Changes to an antibody Fv against polyketide cyclase

The target was polyketide cyclase, possibly a single domain of it: MQKLEQTKNSITITINKPIDEVFKFTTNPAKTHLWIPSIKKEVADNYPPAVGTIYKNCGEDGQWDTYKVTEFIDNQLFTLSDLENNYNVRYSYHPINDQQTEMTYFEWVNEGALSNPFTEDIIGNLKLVLES

The starting Fv, numbered sequentially along each chain: VH: EVQLQESGPSLVKPSQTLSLTCSVTGDSVNIYLWSWIRKFPGNKLEYMGYIYYDGSTEYHPSLKSRISITRDTSKNQYYLQLNSVTTEDTATYYCASNFPEVWGAGTTVTVSS VL: DIVLTQSPATLSVTPGDSVSLSCRASQSVKKTLHWYQQKSHESPRLLIKYDNILESGIPSRFSGSGSGTDFTLSINSVETEDFGMYFCQQDKYFPPTFGGGTKLEIK

All structures and effects on binding described here were computed, and none was measured in an experiment.

Step 1. Changing heavy phenylalanine 99 to lysine and light lysine 92 to phenylalanine greatly reduced predicted binding relative to the starting design. In CDR-H3, Phe99 had rested against target Asp45 and Lys56; lysine kept the first contact but traded the second for Asn46. In CDR-L3, Phe92 lay against target Trp64 but gave up the lysine's salt bridge to Asp65 and one of two hydrogen bonds to the Trp64 backbone. Either change could have been responsible, and neither was kept.

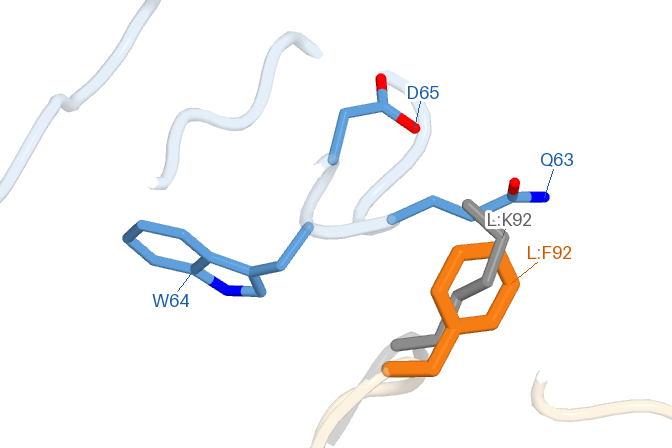
Light lysine 92 to phenylalanine beside target Gln63, Trp64 and Asp65, with the old side chain gray, the new one orange and target residues blue. Throughout, dashed lines are the polar contacts of just the one model drawn; the text follows the consensus of the predictions, so the two can differ.

Step 2. Heavy tyrosine 53 to threonine, in CDR-H2, improved predicted binding. The tyrosine had leaned on Ala30 in a target helix and hydrogen-bonded to its backbone, whereas threonine only grazed it. Those lost contacts did not explain the gain, though a smaller side chain may have fitted more comfortably beside the helix. This design became the baseline.

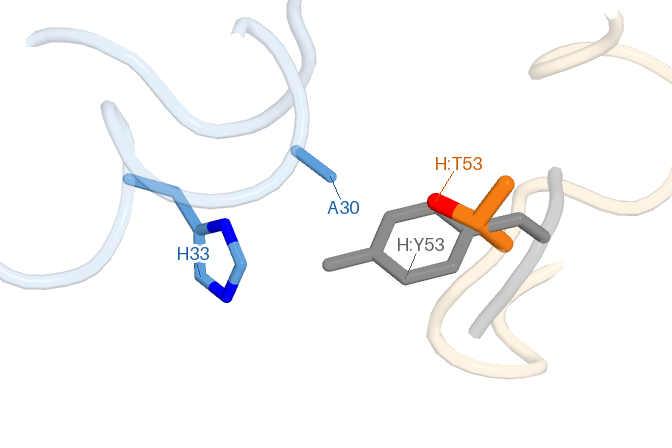
Heavy tyrosine 53 to threonine near target Ala30 and His33.

Step 3. With light lysine 31 changed to leucine and light threonine 32 to glutamine, both in CDR-L1, predicted binding improved. Leu31 kept the contact with target Leu83, now as a hydrophobic partner. Thr32 had scarcely reached target Thr66, but the longer glutamine packed against it and hydrogen-bonded to both Thr66 and the Trp64 backbone. Light Tyr50 also gained a hydrogen bond to target Lys56, while light Lys92 lost one to Trp64. Both changes plausibly helped, and they entered the baseline together.

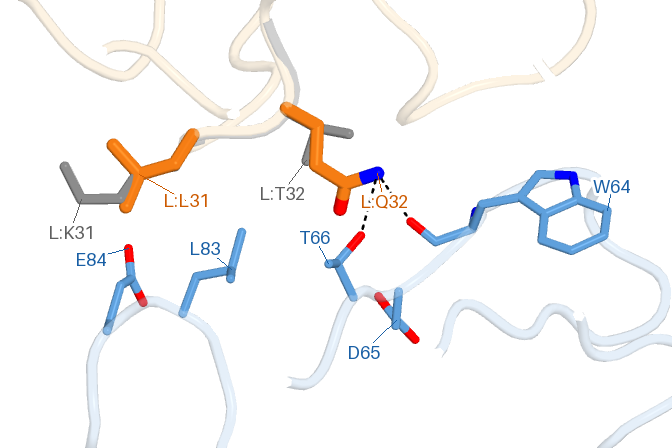
Light lysine 31 to leucine and threonine 32 to glutamine, with target Trp64, Thr66 and Leu83.

Step 4. Heavy isoleucine 31 to arginine, together with heavy asparagine 98 to isoleucine, sharply reduced predicted binding. Ile31, in CDR-H1, had made no lasting target contact. Arginine hydrogen-bonded to the backbone of target Tyr47, but the Fv shifted: heavy Asn30 lost its own bond there and its contact with Asn46, and heavy Tyr32 left target Pro29. In CDR-H3, Ile98 lost the asparagine's faint contact with target Val43 and Ala44. The baseline stood.

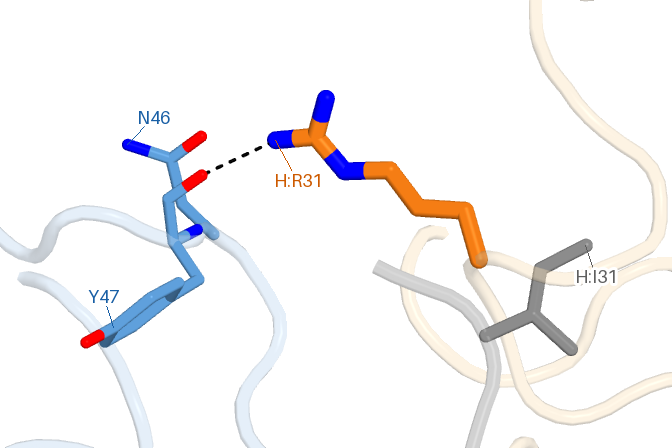
Heavy isoleucine 31 to arginine near target Asn46 and Tyr47.

Step 5. When heavy isoleucine 31 to arginine was made alone, predicted binding was greatly reduced. Arginine lay against target Tyr47 and bonded to its backbone, the Fv shifted, and heavy Asn30 and Tyr32 lost the same contacts as before. New links from heavy Asp54 and Ser56 to target Lys41 did not compensate. The arginine was therefore enough to cause a large loss, probably by unseating its neighbors, and it was dropped.

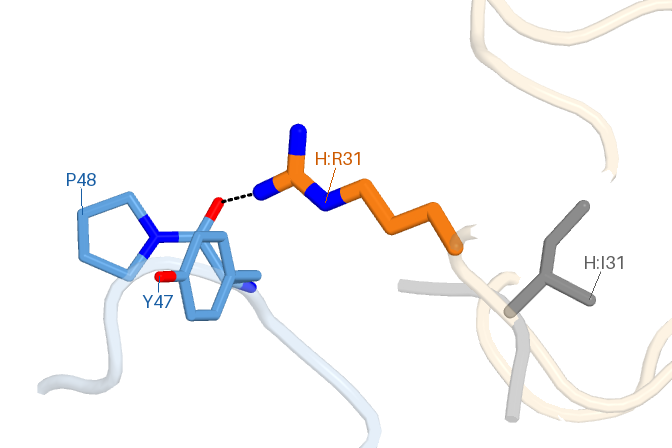
Heavy isoleucine 31 to arginine beside target Tyr47 and Pro48.

Step 6. Light proline 96 to serine left predicted binding essentially unchanged. Neither residue held a steady target contact from this CDR-L3 position. Elsewhere, heavy Glu58 gained a salt bridge to target Lys41 and light Lys92 regained its second bond to Trp64, without evident benefit. The baseline kept proline.

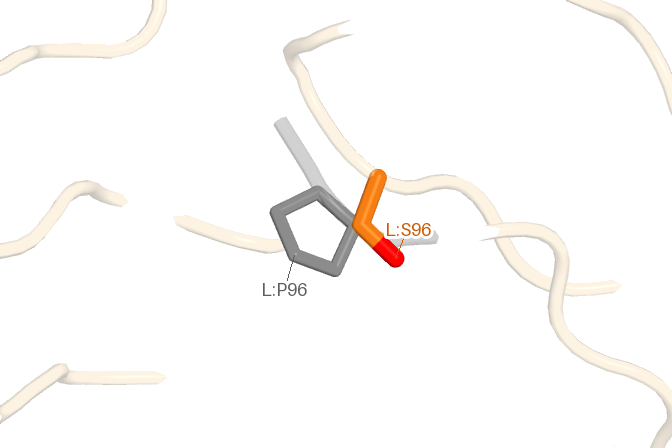
Light proline 96 to serine, with no target residue close enough to draw.

Step 7. After light lysine 30 was changed to arginine, predicted binding was about the same. The CDR-L1 lysine had only brushed target Glu84, whereas arginine formed salt bridges with Asp82 and Glu84. Exposed charge pairs often yield little because water competes for them, and heavy Glu101 also came close to the like-charged target Asp45, possibly offsetting a gain. Lysine stayed.

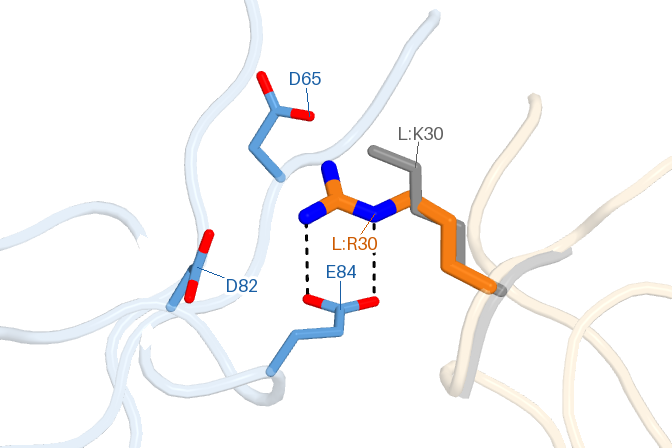
Light lysine 30 to arginine near target Asp82 and Glu84.

Step 8. Pairing heavy tyrosine 50 to phenylalanine with heavy phenylalanine 99 to tryptophan reduced predicted binding. Both rings kept their target partners: Lys41 and Trp64 for position 50 in CDR-H2, and Lys56 and Trp64 for position 99. However, heavy Leu33 lost contact with Trp64, and light Tyr50 lost its hydrogen bond to Lys56. The bulkier tryptophan may have crowded the site, but its effect could not be separated from removal of the tyrosine hydroxyl. Both were discarded.

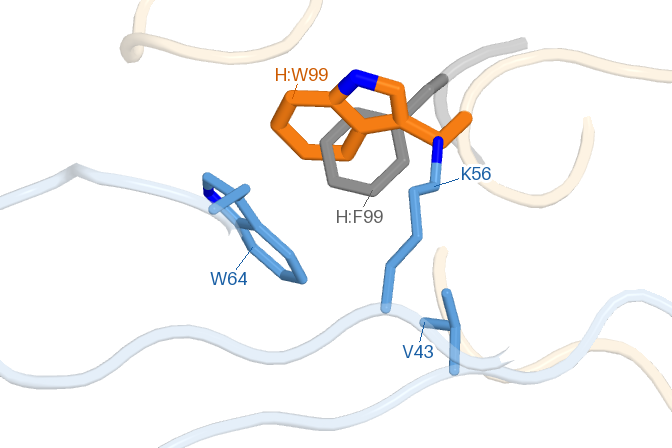
Heavy phenylalanine 99 to tryptophan with target Val43, Lys56 and Trp64.

Step 9. Heavy isoleucine 31 to arginine was combined with light isoleucine 53 to methionine, and predicted binding was reduced. Where neither isoleucine had made steady contact, arginine skimmed target Tyr47 and methionine, in CDR-L2, skimmed target Ile54. Heavy Asn30 again let go of target Asn46 and Tyr47, and heavy Tyr32 of Pro29, suggesting the same disturbance as in step 5. The baseline remained.

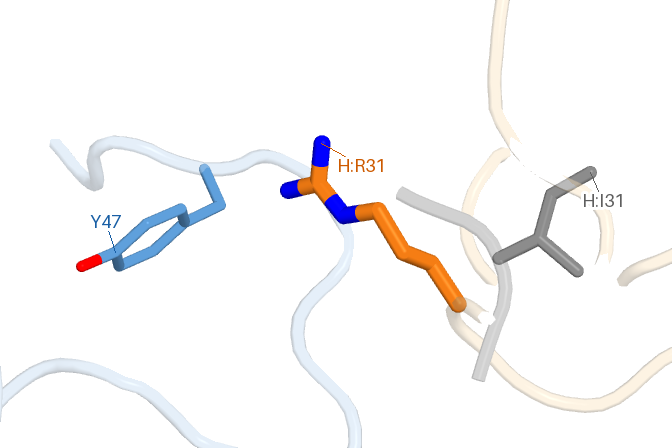
Heavy isoleucine 31 to arginine near target Tyr47.

Step 10. The single change of light glutamine 32 to leucine reduced predicted binding. Leucine packed against target Trp64 and Thr66 but could not reproduce the glutamine's hydrogen bonds to them, and a new salt bridge from light Lys49 to target Asp45 did not make up the difference. Since the two side chains are similar in size, the polar amide was probably what mattered. Glutamine was retained.

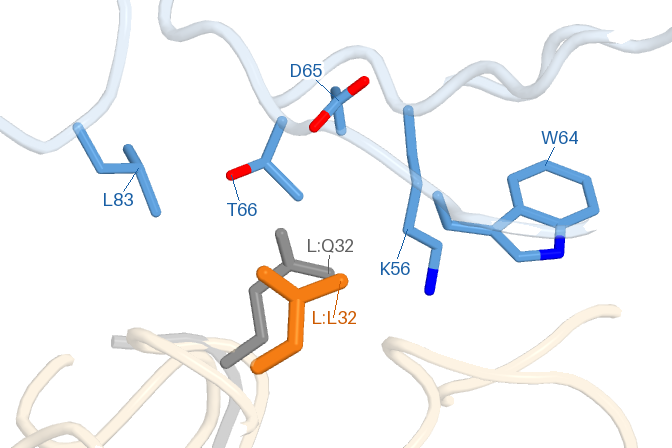
Light glutamine 32 to leucine among target Lys56, Trp64, Thr66 and Leu83.

Step 11. For heavy serine 56 to arginine, in CDR-H2, predicted binding was virtually unchanged. Serine had made only glancing contact with target Lys41. Arginine lay along it and hydrogen-bonded to the Lys40 backbone, while heavy Tyr50 gained a bond to Lys41. Repulsion between the positive arginine and lysine may have cancelled these gains. Serine remained in the baseline.

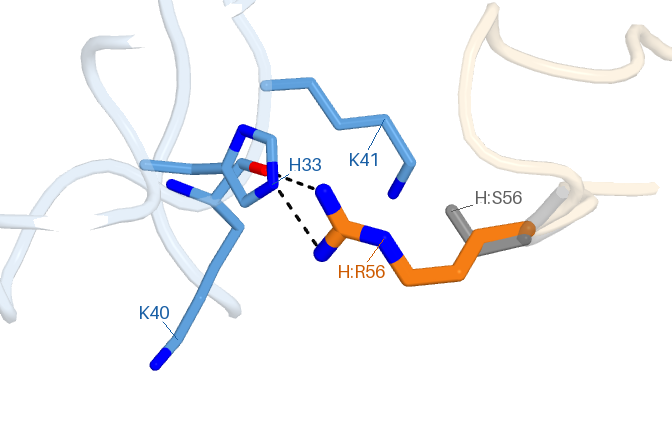
Heavy serine 56 to arginine beside target Lys40 and Lys41.

Step 12. Changing heavy isoleucine 31 to arginine and heavy tyrosine 32 to phenylalanine reduced predicted binding. Tyr32 had nestled among target Pro29, Ala30, Val43 and Ala44, but phenylalanine only grazed the last two. Arginine found no steady partner, yet heavy Asn30 still lost its bond to target Tyr47, so competition for that bond was unlikely to be the whole explanation. Arginine may instead have altered how CDR-H1 sat. Neither change was adopted.

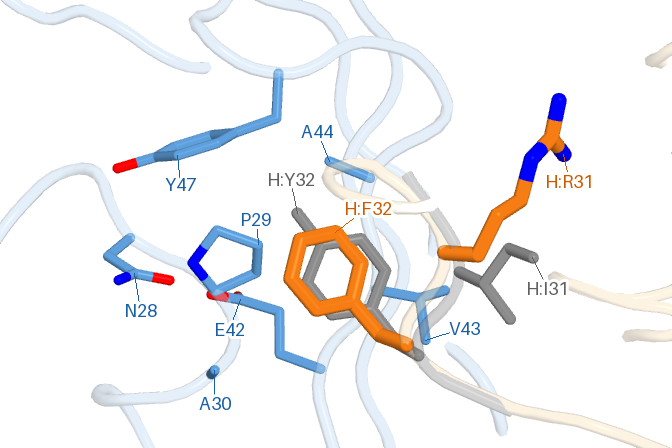
Heavy isoleucine 31 to arginine and tyrosine 32 to phenylalanine, with target Pro29, Val43, Ala44 and Tyr47.

Step 13. Heavy isoleucine 31 to arginine plus heavy glutamate 58 to aspartate produced a large reduction in predicted binding. Arginine hydrogen-bonded to target Asn46 and the Tyr47 backbone, but the Fv shifted and heavy Asn30 and Tyr32 lost contacts as in step 5. In CDR-H2, the shorter aspartate gave up the glutamate's marginal contact with target Lys41. The arginine alone could have accounted for the result, and the baseline held.

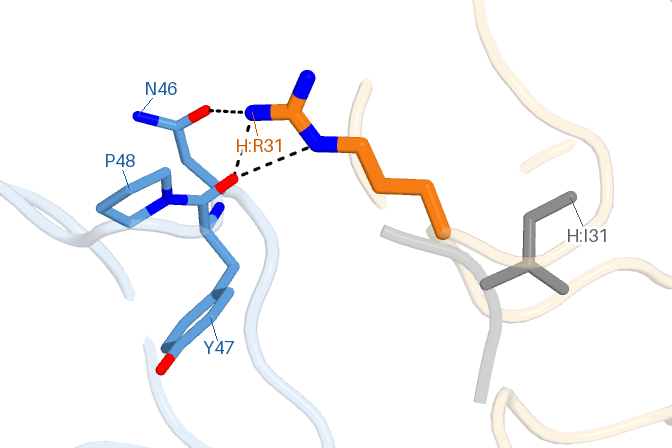
Heavy isoleucine 31 to arginine near target Asn46, Tyr47 and Pro48.

Step 14. With heavy tyrosine 50 changed to phenylalanine and heavy asparagine 98 to aspartate, predicted binding was reduced. Phe50 lost the tyrosine's contacts with target Lys41 and Trp64, and Asp98 no longer reached target Val43 or Ala44. Heavy Phe99 also left Trp64 for Val43 and Ala44. Poorer packing around Trp64 was a plausible cause, though neither change was tested alone. Both were set aside.

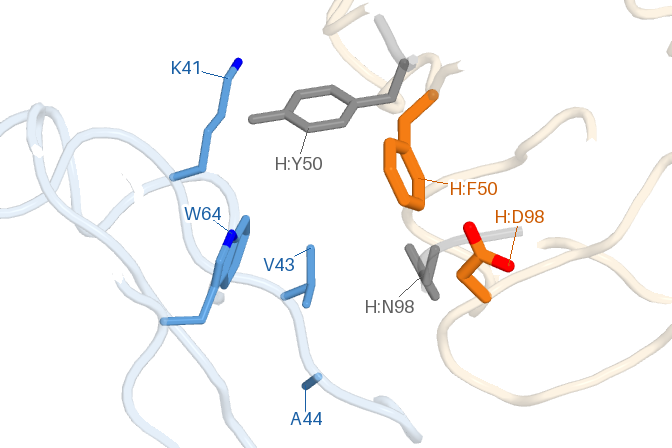
Heavy tyrosine 50 to phenylalanine and asparagine 98 to aspartate, with target Lys41, Val43, Ala44 and Trp64.

Step 15. Heavy valine 29 to asparagine and heavy tyrosine 32 to phenylalanine together left predicted binding roughly unchanged. Asparagine loosened the valine's contact with target Tyr47, while Phe32 kept all four of the tyrosine's partners and added Tyr47. The hydroxyl thus seemed dispensable here, pointing toward arginine as the likelier problem in step 12. The baseline was not replaced.

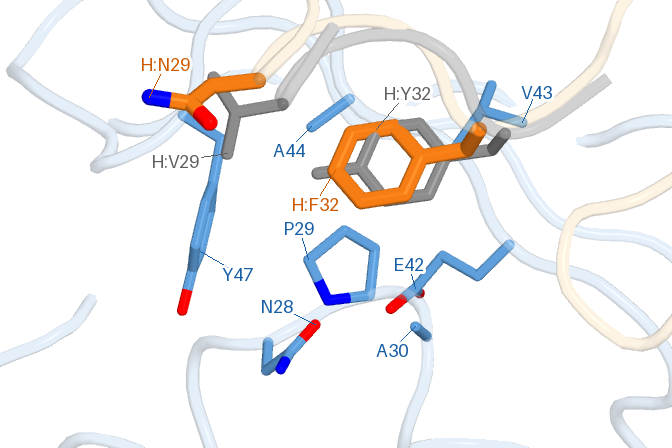
Heavy valine 29 to asparagine and tyrosine 32 to phenylalanine, with target Pro29, Ala30, Val43, Ala44 and Tyr47.

The best design came from step 3 and carried heavy Thr53, light Leu31 and light Gln32. Its predicted binding was greatly improved over the start, and its interface was modelled with confidence.

Its sequence was: VH: EVQLQESGPSLVKPSQTLSLTCSVTGDSVNIYLWSWIRKFPGNKLEYMGYIYTDGSTEYHPSLKSRISITRDTSKNQYYLQLNSVTTEDTATYYCASNFPEVWGAGTTVTVSS VL: DIVLTQSPATLSVTPGDSVSLSCRASQSVKLQLHWYQQKSHESPRLLIKYDNILESGIPSRFSGSGSGTDFTLSINSVETEDFGMYFCQQDKYFPPTFGGGTKLEIK

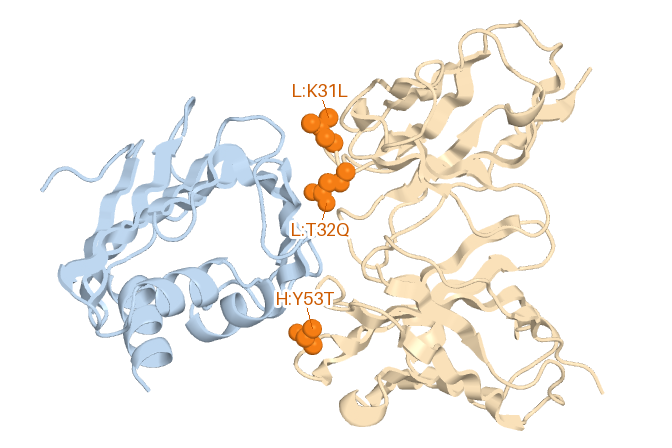
The final complex, with the target pale blue, the Fv pale orange and side chains that differ from the start shown as orange spheres.

Against this target, the predictions favored aromatic packing surrounded by well-placed polar bonds. Heavy Leu33, Tyr50 and Phe99 gathered around target Trp64, while heavy Phe99, light Tyr50 and the acidic light Asp91 engaged target Lys56. The preferred design had a hydrogen-bonding amide at light 32 for target Thr66 and the Trp64 backbone, a leucine at light 31 facing Leu83, and a lysine at light 92 opposite Asp65. On the heavy chain, it had an aromatic ring at 32 over target Pro29 and Val43, Asn30 and Tyr52 bonded to the Tyr47 and Glu42 backbones, and a small threonine at 53.

The predictions most consistently disfavored arginine at heavy 31, which always came with loss of the heavy Asn30 bond. They also disfavored leucine at light 32 and the paired changes involving heavy 50 or 99, while arginines at light 30 and heavy 56 added contacts without a clear predicted gain.